Biochemist: Our target is ScpB, the bacterial SMC-Scp complex subunit, and its site poses a mixed problem. A greasy helix face of leucines and alanines sits beside a basic lysine-arginine pair, with acidic residues scattered around the edge. A binder has to bury oil and match charges of both signs at once. Here are the sequences, numbered straight along each chain.
Target, ScpB: MQESSQETSNDTVARPEELRLLEALLFASTEPLDEASLAKRMPDGVDIKVALAQLQADYAMRGVNLVKVANKWTFRTAG
Starting antibody Fv, HC then LC: VH: QVQLQESGPGLVEPSGTLSLTCAVSGGSMDLLNFWTWVRQTPGTGLEWIGEISYSGRANYNPSLKSRVTISVDKSKNQFSLKLSSVIAADTAAYYCARESFVGDDSLYWGQGTLVTVSS VL: DIQMTQSPSSLSASVGDRVSITCRASQNIDEHLNWYQQKPGKAPKLLINAASRLQSGVPSRVSGSGSGTDFTLTISSLQSEDFATYYCQQDYSKIDTFGQGTKVEIK

A model of the two together, with the target as the first chain:
């Protein structure tokens, strides 16, 4: 059945525990973070751009949003 | 302020295992910081050995990777270094350090301890 | 690995001199470059993080500049407490690397 074919597209998709780590790094930081800083702290094999896009989508409908400003990532209150 | 103190035997026989512990005080080890070992010889300068996260995920210097294990003991607020099959070239000052996460990932060092590999 | 090359390996200078130390990375590291000072018998001490951000308690005569692959540490008017060995370190990748050091000696 085609539903399980997502396994191939999920090879680059961050796992739940990796998204939780990324969320924690962004939450704990007192300043916006560039992708290199975030990627350094992630497990090997995580595509930081994909992980950030996933996390951003997870927050799209919440009271805070993940945004990229001047090439750095941070949470801020929704507009 | 977090403080770091190295401890362990100062003399190790060739082919033996170098074993050091870093005690962390003045704060807890946490999810965000890396806990790091660096060594220094007069001839080779500073050499990063490796790091470990609070969760136990480690990164190692490729030149040492086959001989190095870094471990964390959460209950004792400590992390450790084991370097196996030591040779004279492993004689160095060994430092533990905290690599703090605020986006700058800089090192905050312990006092260092000298380990001599000699028979 | 990202290799870090410092220049010079040593220099002799007098109190009041302006000194500069350079560090070159083998590939782009953006601004992810730290500077440390080490005095004999002591652990290295962080002076500058993120290429140019001066640490608390470090005198303003010390400054850092650069991005990408070329970085400079400058001491604008050398004082007696500045005679030490200086190291650069990249923290861009998961494998940290140091420059070989620059010894600043009294002339």
């Amino acid at each position: 059945m085609q539903e399980s074919s997502q396994e191939t597209s999920n090879d680059t998709v961050a796992r739940p525990e990796e998204l939780r780590l990324l969320e924690a790094l962004l939450f704990a930081s007192t300043e916006p973070l560039d992708e290199a800083s975030l990627a350094k702290r992630m497990p090997d094999g995580v595509d930081i751009k994909v992980a950030l896009a996933q996390l951003q989508a997870d927050y799209a409908m919440r009271g805070v949003n993940l945004v990229k400003v001047a090439n750095k990532w941070t949470f801020r209150t929704a507009g | 302020q977090v403080q770091l103190q190295e401890s362990g035997p100062g003399l190790v026989e060739p082919s033996g295992t170098l074993s050091l512990t870093c005690a962390v005080s003045g704060g807890s080890m946490d999810l965000l910081n890396f806990w790091t070992w660096v060594r220094q010889t007069p001839g080779t300068g500073l050499e990063w050995i490796g790091e470990i996260s609070y969760s136990g995920r480690a990164n190692y210097n490729p030149s040492l990777k086959s001989r190095v294990t870094i471990s964390v003991d959460k209950s004792k607020n400590q992390f450790s270094l084991k370097l196996s099959s030591v040779i004279a070239a492993d004689t160095a000052a060994y430092y533990c350090a905290r690599e703090s996460f605020v986006g700058d990932d800089s090192l905050y060092w312990g006092q260092g301890t000298l380990v001599t590999v000699s028979s | 690995d990202i290799q870090m090359t410092q220049s010079p390996s040593s220099l002799s200078a007098s109190v009041g001199d302006r000194v500069s130390i350079t560090c070159r990375a083998s590939q782009n590291i953006d601004e992810h470059l730290n500077w440390y000072q080490q005095k004999p018998g002591k652990a290295p001490k962080l002076l500058i993080n993120a290429a140019s951000r001066l640490q608390s308690g470090v005198p303003s005569r010390v400054s850092g500049s650069g991005s990408g692959t070329d970085f400079t540490l400058t001491i604008s008017s050398l004082q007696s407490e500045d005679f030490a060995t200086y190291y650069c370190q990249q923290d861009y990748s998961k494998i940290d690397t140091f420059g070989q050091g620059t010894k600043v000696e009294i002339k």

Structural biologist: One caution first: the structures and the outcomes are all computed, so we are discussing predicted shifts in binding, not measured ones. In the starting model, HC L31, L32 and F101 cover the greasy face around target L21, A24 and L25. HC E99 and LC D96 pair with target K40, HC D105 pairs with target R41, and LC K94 pairs with target D44.

Biochemist: Start with a mutant carrying L31M and F34W in CDR-H1, S100D in CDR-H3 and LC D96H in CDR-L3. Which direction does the predicted affinity for the target move?

Structural biologist: Downward, by a large margin, so the template stays as it was. M31 still covers target L21 and adds A24, W34 stays on target R41 as F34 did, and D100 keeps its backbone H-bond to R41. The losses involve K40: LC H96 no longer holds the salt bridge D96 made, and the unmutated HC E99 lets go of both K40 and R41. LC D91 picks up a salt bridge to K40. My inference is that histidine, mostly neutral, is a poor stand-in for an acid facing a lysine, though four mutations came together.

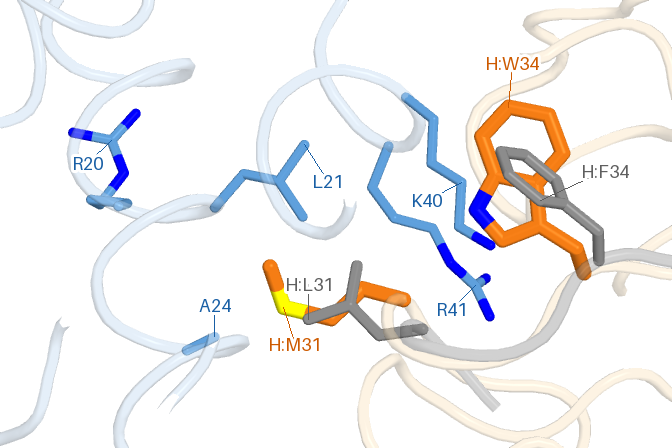
Close-up of HC L31M and F34W, with the old side chains in gray, the new ones in orange and target residues R20, L21, A24, K40 and R41 in blue. Only one of the repeated predictions is pictured each time, with dashes for its possible hydrogen bonds; the description keeps to bonds found in a majority of the models.

Biochemist: Next, E99A and V102K in CDR-H3, with D91N and D96R in CDR-L3. Does this set leave the predicted affinity intact?

Structural biologist: No, predicted affinity drops, and again by a lot. In the template, E99 and D96 both form salt bridges with target K40, D91 gives it a backbone H-bond, and V102 only grazes target residues around T30 and E31. The mutant has no reliable modelled pose, so its new contacts can't be read. A likely factor is charge: two acids facing a lysine are gone, and one has become an arginine.

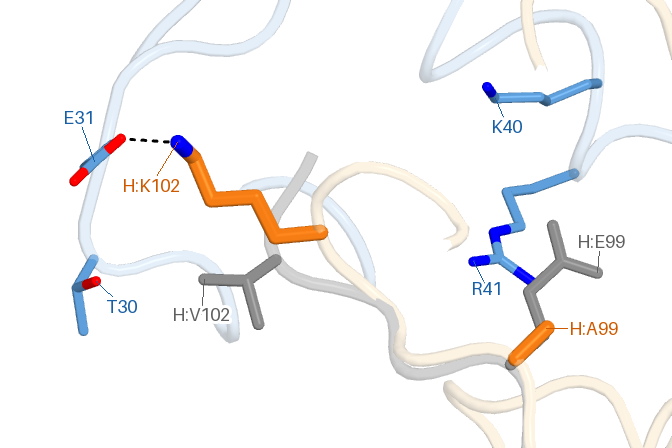
Close-up of HC V102K and E99A, with target residues T30, E31, K40 and R41.

Biochemist: Now a smaller set: HC L31I, and S106D near the end of CDR-H3. Would the complex be more or less stable?

Structural biologist: Less stable, by prediction, and the template holds. L31 rests on target L21, whereas I31 merely grazes A24. Residue 106 touches nothing steadily, either as serine or as aspartate. HC L32 and E99 also lose their backbone H-bonds to target R41. The weaker cover over L21 probably contributes, but S106D can't be ruled out.

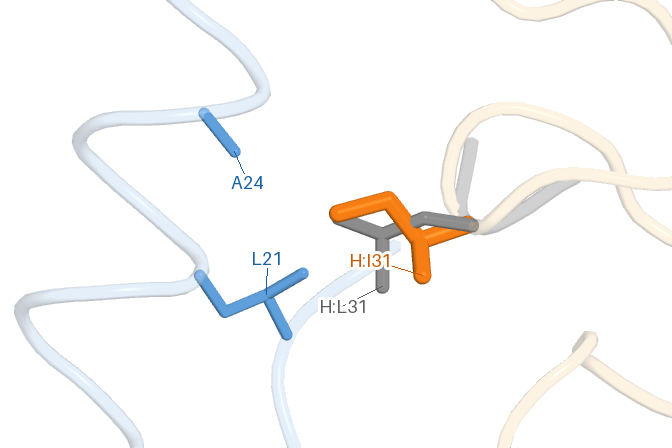
Close-up of HC L31I, with target residues L21 and A24.

Biochemist: Take HC F34W and G103T, plus LC H32Y in CDR-L1 and K94F in CDR-L3. Does the binder become less sticky toward the target?

Structural biologist: Yes, much less sticky in the prediction. The template has F34 against target R41, G103 in a backbone H-bond to S37, and LC H32 in an H-bond to D34. LC K94 does the most: it lies along K40, H-bonds the backbone of M42 and forms a salt bridge with D44. The mutant's pose is too uncertain to show what replaces these. Phenylalanine has no charge to offer D44, which may be part of the cost.

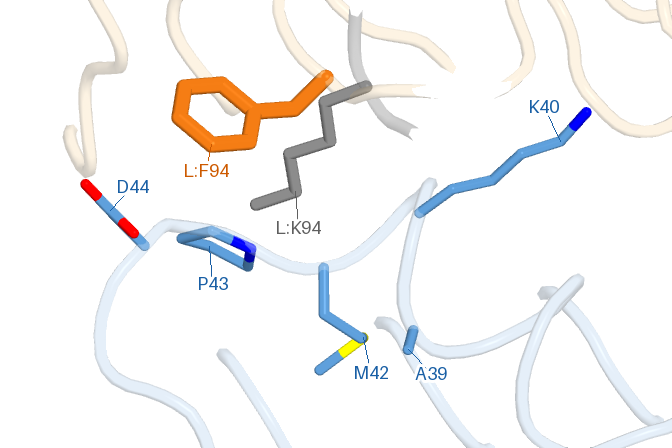
Close-up of LC K94F, with target residues A39, K40, M42, P43 and D44.

Biochemist: Then four HC mutations: L31I again, R57W and N59H in CDR-H2, and E99L. Would this mutant hold the target more firmly?

Structural biologist: Yes, more firmly, by prediction. All four mutations enter the template. R57 had H-bonded the backbone of target R41 and touched P43; W57 spreads over E17, E18, L21 and P43. H59 gains an H-bond to D44 where N59 had no steady contact. I31 now covers R20 and L21, F34 reaches L21, V102 reaches L25, and HC E51 forms a salt bridge with R41. In exchange, L99 gives up E99's bond to K40, L32 and S100 lose backbone H-bonds to R41, and F101 leaves L25. The broad aromatic surface of W57 is a plausible source of the gain, but nothing here isolates it.

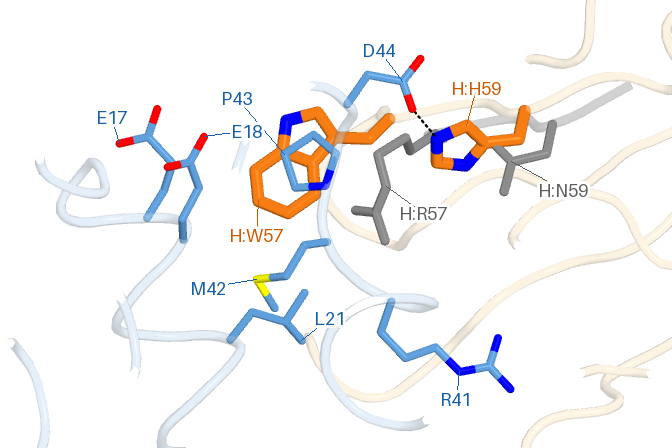
Close-up of HC R57W and N59H, with target residues E17, E18, L21, R41, M42, P43 and D44.

Biochemist: On that template, try HC I31L with LC R53E in CDR-L2, K94R and D96Y. Which way does predicted affinity go?

Structural biologist: Downward, and far. R94 does nearly everything K94 did, keeping K40, the M42 backbone and the D44 salt bridge, while swapping the P43 backbone for that of A39. L31 keeps L21 but loses R20. The bigger changes are elsewhere: R53 had a salt bridge with target E31 that E53 can't make, and Y96 trades D96's salt bridge with K40 for an H-bond to R41. H59 also leaves D44 for the M42 backbone. Placing an acid near target E31 looks unfavorable on charge alone, though it shares the blame with its companions.

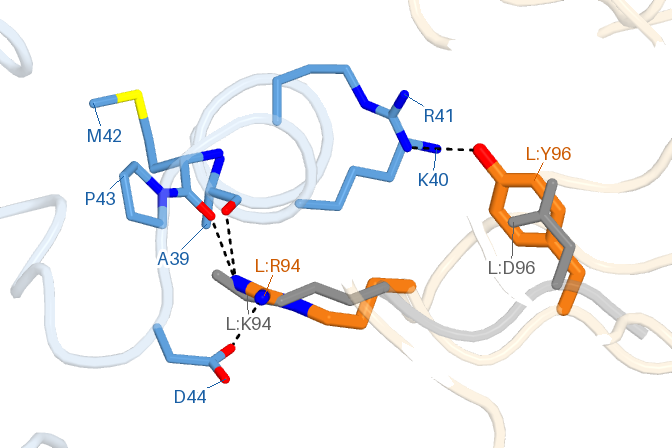
Close-up of LC K94R and D96Y, with target residues A39, K40, R41, M42, P43 and D44.

Biochemist: A pair next: HC I31A and LC R53K. Is predicted affinity left intact?

Structural biologist: No, it drops, so neither mutation is kept. K53 preserves the salt bridge with target E31. A31 only brushes L21, where I31 had covered both R20 and L21. F101 gains L25, L33 and R41, while V102 loses L25. The small alanine offers less greasy surface, which makes it the likelier culprit.

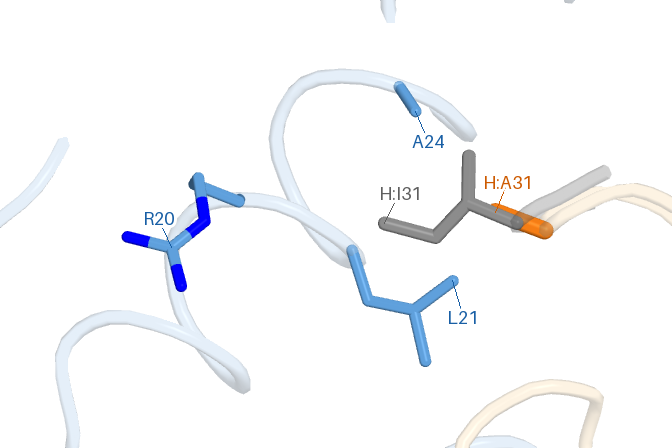
Close-up of HC I31A, with target residues R20, L21 and A24.

Biochemist: Now I31A with W57I on HC, and R53S with K94R on LC. More stable or less?

Structural biologist: Much less stable, as modelled. A31 has no steady contact, I57 retains only P43 of W57's four partners, and S53 loses the salt bridge with target E31. R94 again keeps K94's contacts and adds the A39 backbone. F34 loses L21, E51 loses R41 and H59 loses D44. Isoleucine's smaller, non-aromatic surface probably can't replace tryptophan's coverage, but the separate costs can't be divided up.

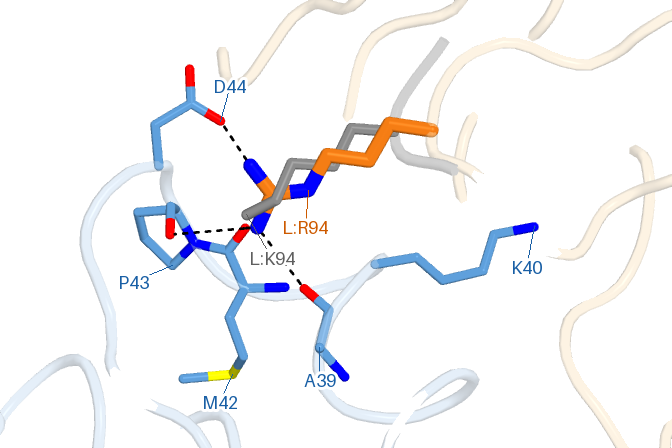
Close-up of LC K94R, with target residues A39, K40, M42, P43 and D44.

Biochemist: An all-HC mutant: I31P, F34Y, L99Y and G103L. Does the binder become less sticky?

Structural biologist: Yes, less sticky, by prediction. P31 loses R20 and L21. Y34 gives up L21 but H-bonds the backbone of R41, and Y99 finds R41, which L99 did not. L103 loses G103's light touch on A28 and S29. W57 slides from E17 and E18 toward R41 and M42. New contacts with R41 apparently don't repay the lost cover on the first helix.

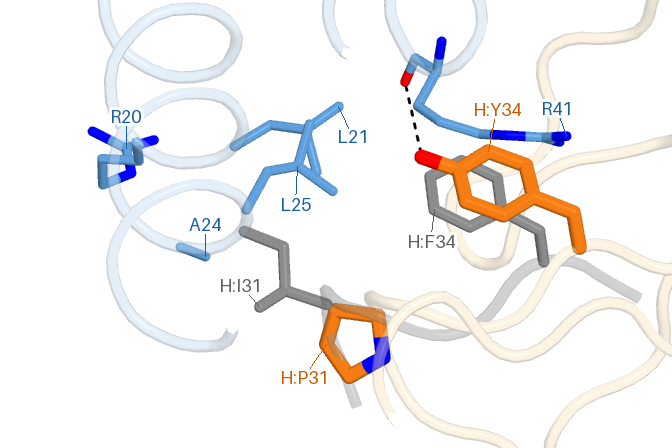
Close-up of HC F34Y and I31P, with target residues R20, L21, A24, L25 and R41.

Biochemist: Then HC I31L, L32H and V102E, with LC H32D. Would it grip the target more firmly?

Structural biologist: No, far less firmly in the prediction. The template's L32 lies against A24, L25 and A28, V102 covers L25 and A28, and LC H32 H-bonds D34. The mutant yields no trustworthy pose, so the contacts can't tell us what failed. One suspicion is that polar H32 and charged E102 suit this greasy patch poorly.

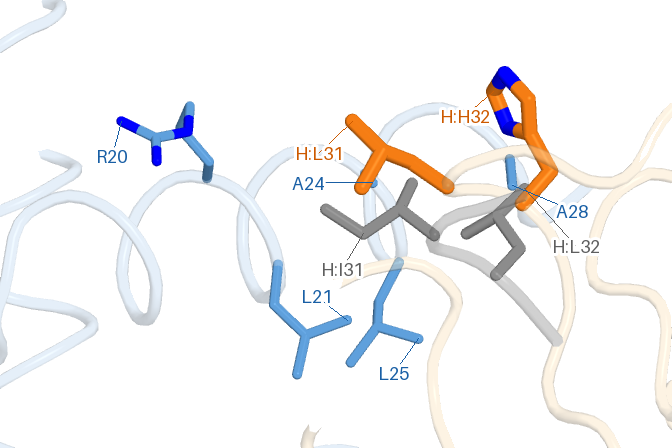
Close-up of HC L32H and I31L, with target residues R20, L21, A24, L25 and A28.

Biochemist: Consider HC L32F, E51M and S100A, plus LC S93R. Which direction?

Structural biologist: Downward, and the template stands. F32 keeps A24 and A28, loses L25 and gains a backbone H-bond to R41. A100 gains one too, and R93 keeps S93's backbone H-bond to K40. M51, however, swaps the salt bridge with R41 for packing against K40. I31 loses R20 and L21, and F34 loses L21. An uncharged methionine can't pair with arginine, which may matter here.

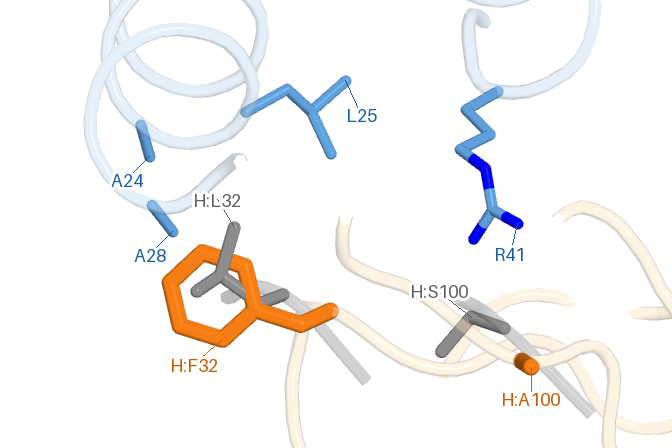
Close-up of HC L32F and S100A, with target residues A24, L25, A28 and R41.

Biochemist: Next, HC V102A with LC R53K. Does predicted affinity stay intact?

Structural biologist: No, it actually increases, and both mutations join the template. V102 had covered L25 and A28; A102 touches nothing steadily. Yet F101 now packs against L25 and R41, and LC D91 against K40, while L32 loses A28. K53 keeps the salt bridge with target E31. Perhaps the smaller alanine lets F101 take over the patch. R53K also appeared in a mutant that fell, so it isn't reliably helpful by itself.

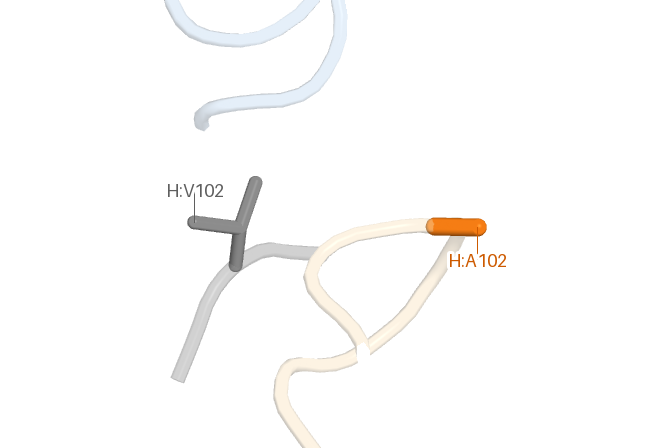
Close-up of HC V102A, with the old binder laid onto the new pose and no target residue close enough to be drawn.

Biochemist: From there, HC F34Y and L99Q, with LC D91I and K94I. More or less stable?

Structural biologist: Far less stable, by prediction. Y34 again trades L21 for an H-bond to the R41 backbone, Q99 gains an H-bond to R41, and I91 keeps K40 through a backbone H-bond. I94 only grazes K40, losing the M42 and P43 backbones and the D44 salt bridge. Isoleucine has neither the charge nor the polarity for those jobs, a probable reason for much of the loss.

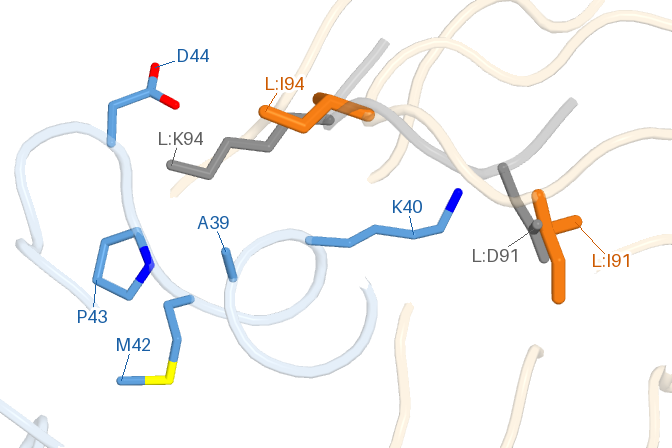
Close-up of LC K94I and D91I, with target residues A39, K40, M42, P43 and D44.

Biochemist: Two aimed at the centre: HC F101W and LC D91L. Does the binder become less sticky?

Structural biologist: Yes, less sticky in the prediction, though the contacts don't explain it well. W101 keeps L25 and R41, adds L33 and H-bonds the L25 backbone. L91 still packs against K40, and HC D105 gains a salt bridge with R41. Against that, F34 shifts from L21 to L25, and LC K53 loses target E31. More contacts don't guarantee a better prediction.

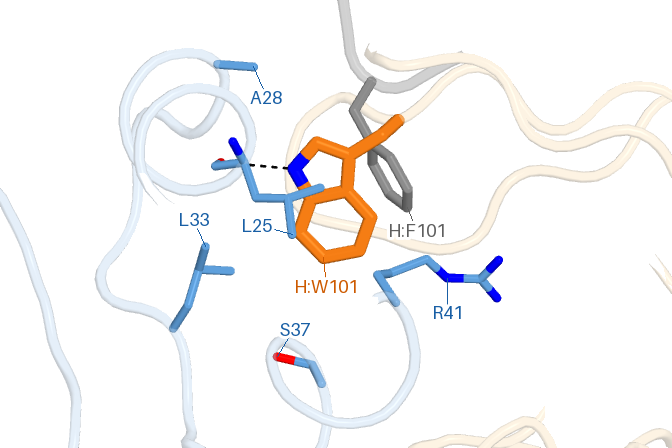
Close-up of HC F101W, with target residues L25, A28, L33, S37 and R41.

Biochemist: Now HC W57Y, L99I and F101Y, with LC S93Y. A firmer hold on the target?

Structural biologist: No, a less firm one, by prediction. Y57 keeps L21 and P43 but loses E17 and E18. Y101 holds L25 and swaps packing on R41 for an H-bond. I99 and Y93 behave like the residues they replace. F34 moves from L21 to L25, and D91 loses K40. Tyrosine's smaller ring system may cover less than tryptophan's, but F101Y is an equally open suspect.

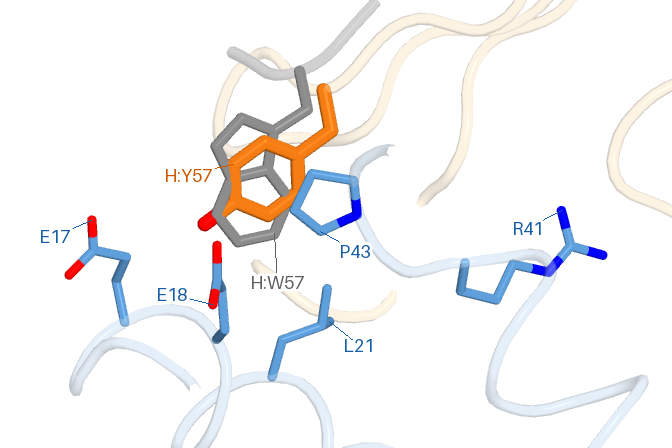
Close-up of HC W57Y, with target residues E17, E18, L21, R41 and P43.

Biochemist: And HC F34Y with LC H32L. Which way does predicted affinity move?

Structural biologist: Downward, by a large margin. Y34 makes its usual trade, L21 for the R41 backbone. L32 on LC packs against A36 and S37 but loses H32's H-bond to D34, which a leucine side chain cannot make. D91 gains salt bridges with K40 and R41, evidently not enough to compensate.

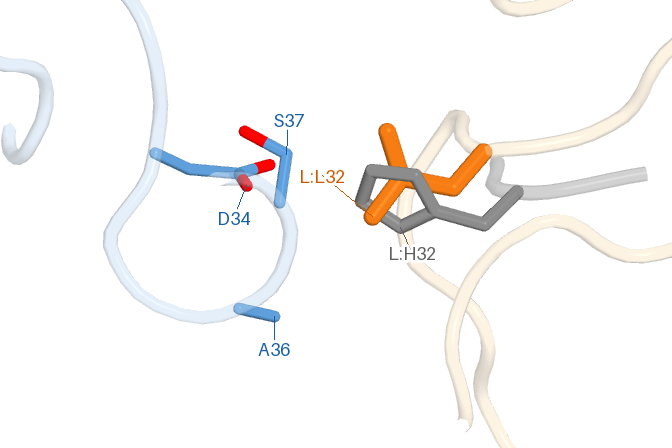
Close-up of LC H32L, with target residues D34, A36 and S37.

Biochemist: So which design stands at the end, and what does this target want?

Structural biologist: The best is the template with HC L31I, R57W, N59H, E99L and V102A, plus LC R53K. It is predicted to bind better than the start.
Final antibody Fv, HC then LC: VH: QVQLQESGPGLVEPSGTLSLTCAVSGGSMDILNFWTWVRQTPGTGLEWIGEISYSGWAHYNPSLKSRVTISVDKSKNQFSLKLSSVIAADTAAYYCARLSFAGDDSLYWGQGTLVTVSS VL: DIQMTQSPSSLSASVGDRVSITCRASQNIDEHLNWYQQKPGKAPKLLINAASKLQSGVPSRVSGSGSGTDFTLTISSLQSEDFATYYCQQDYSKIDTFGQGTKVEIK

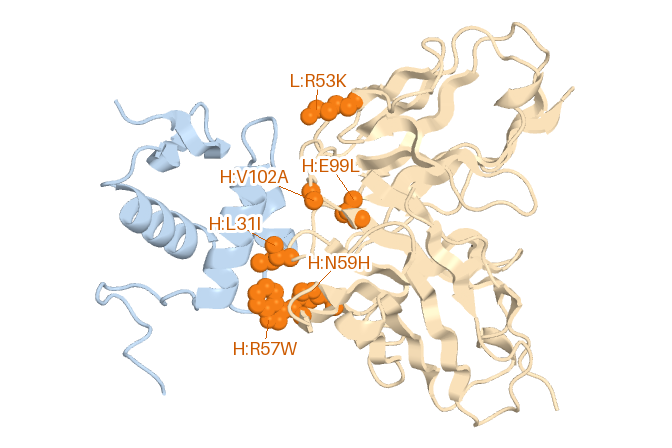
The whole final complex, with the target in pale blue, the binder in pale orange and the side chains that differ from the start as orange spheres.

Biochemist: Then state the lessons by position, with their doubts.

Structural biologist: On HC, the predictions favor a broad aromatic at 57, where W beats the I and Y mutants, and a greasy cluster of I31, L32, F34 and F101 over L21, A24 and L25. At 31, A and P lose contact, but I did worse than L in the original background, so context matters. At 34, neither W nor Y ever appears in an improved mutant. Position 102 accepts a small A, while K and E came with large losses. Position 99 can do without its acid. E51 is worth keeping for R41, and H59 for D44.

On LC, keep a basic residue at 94 for D44; R preserves the contacts, though only in mutants that fell. Keep a basic residue at 53 for target E31, the acid D96 for K40, and H32 for D34. Avoid adding acids near D34, where LC D30 and E31 already crowd it with like charge. Most of these mutations traveled in groups, so treat each lesson as a predicted preference, not a proven rule.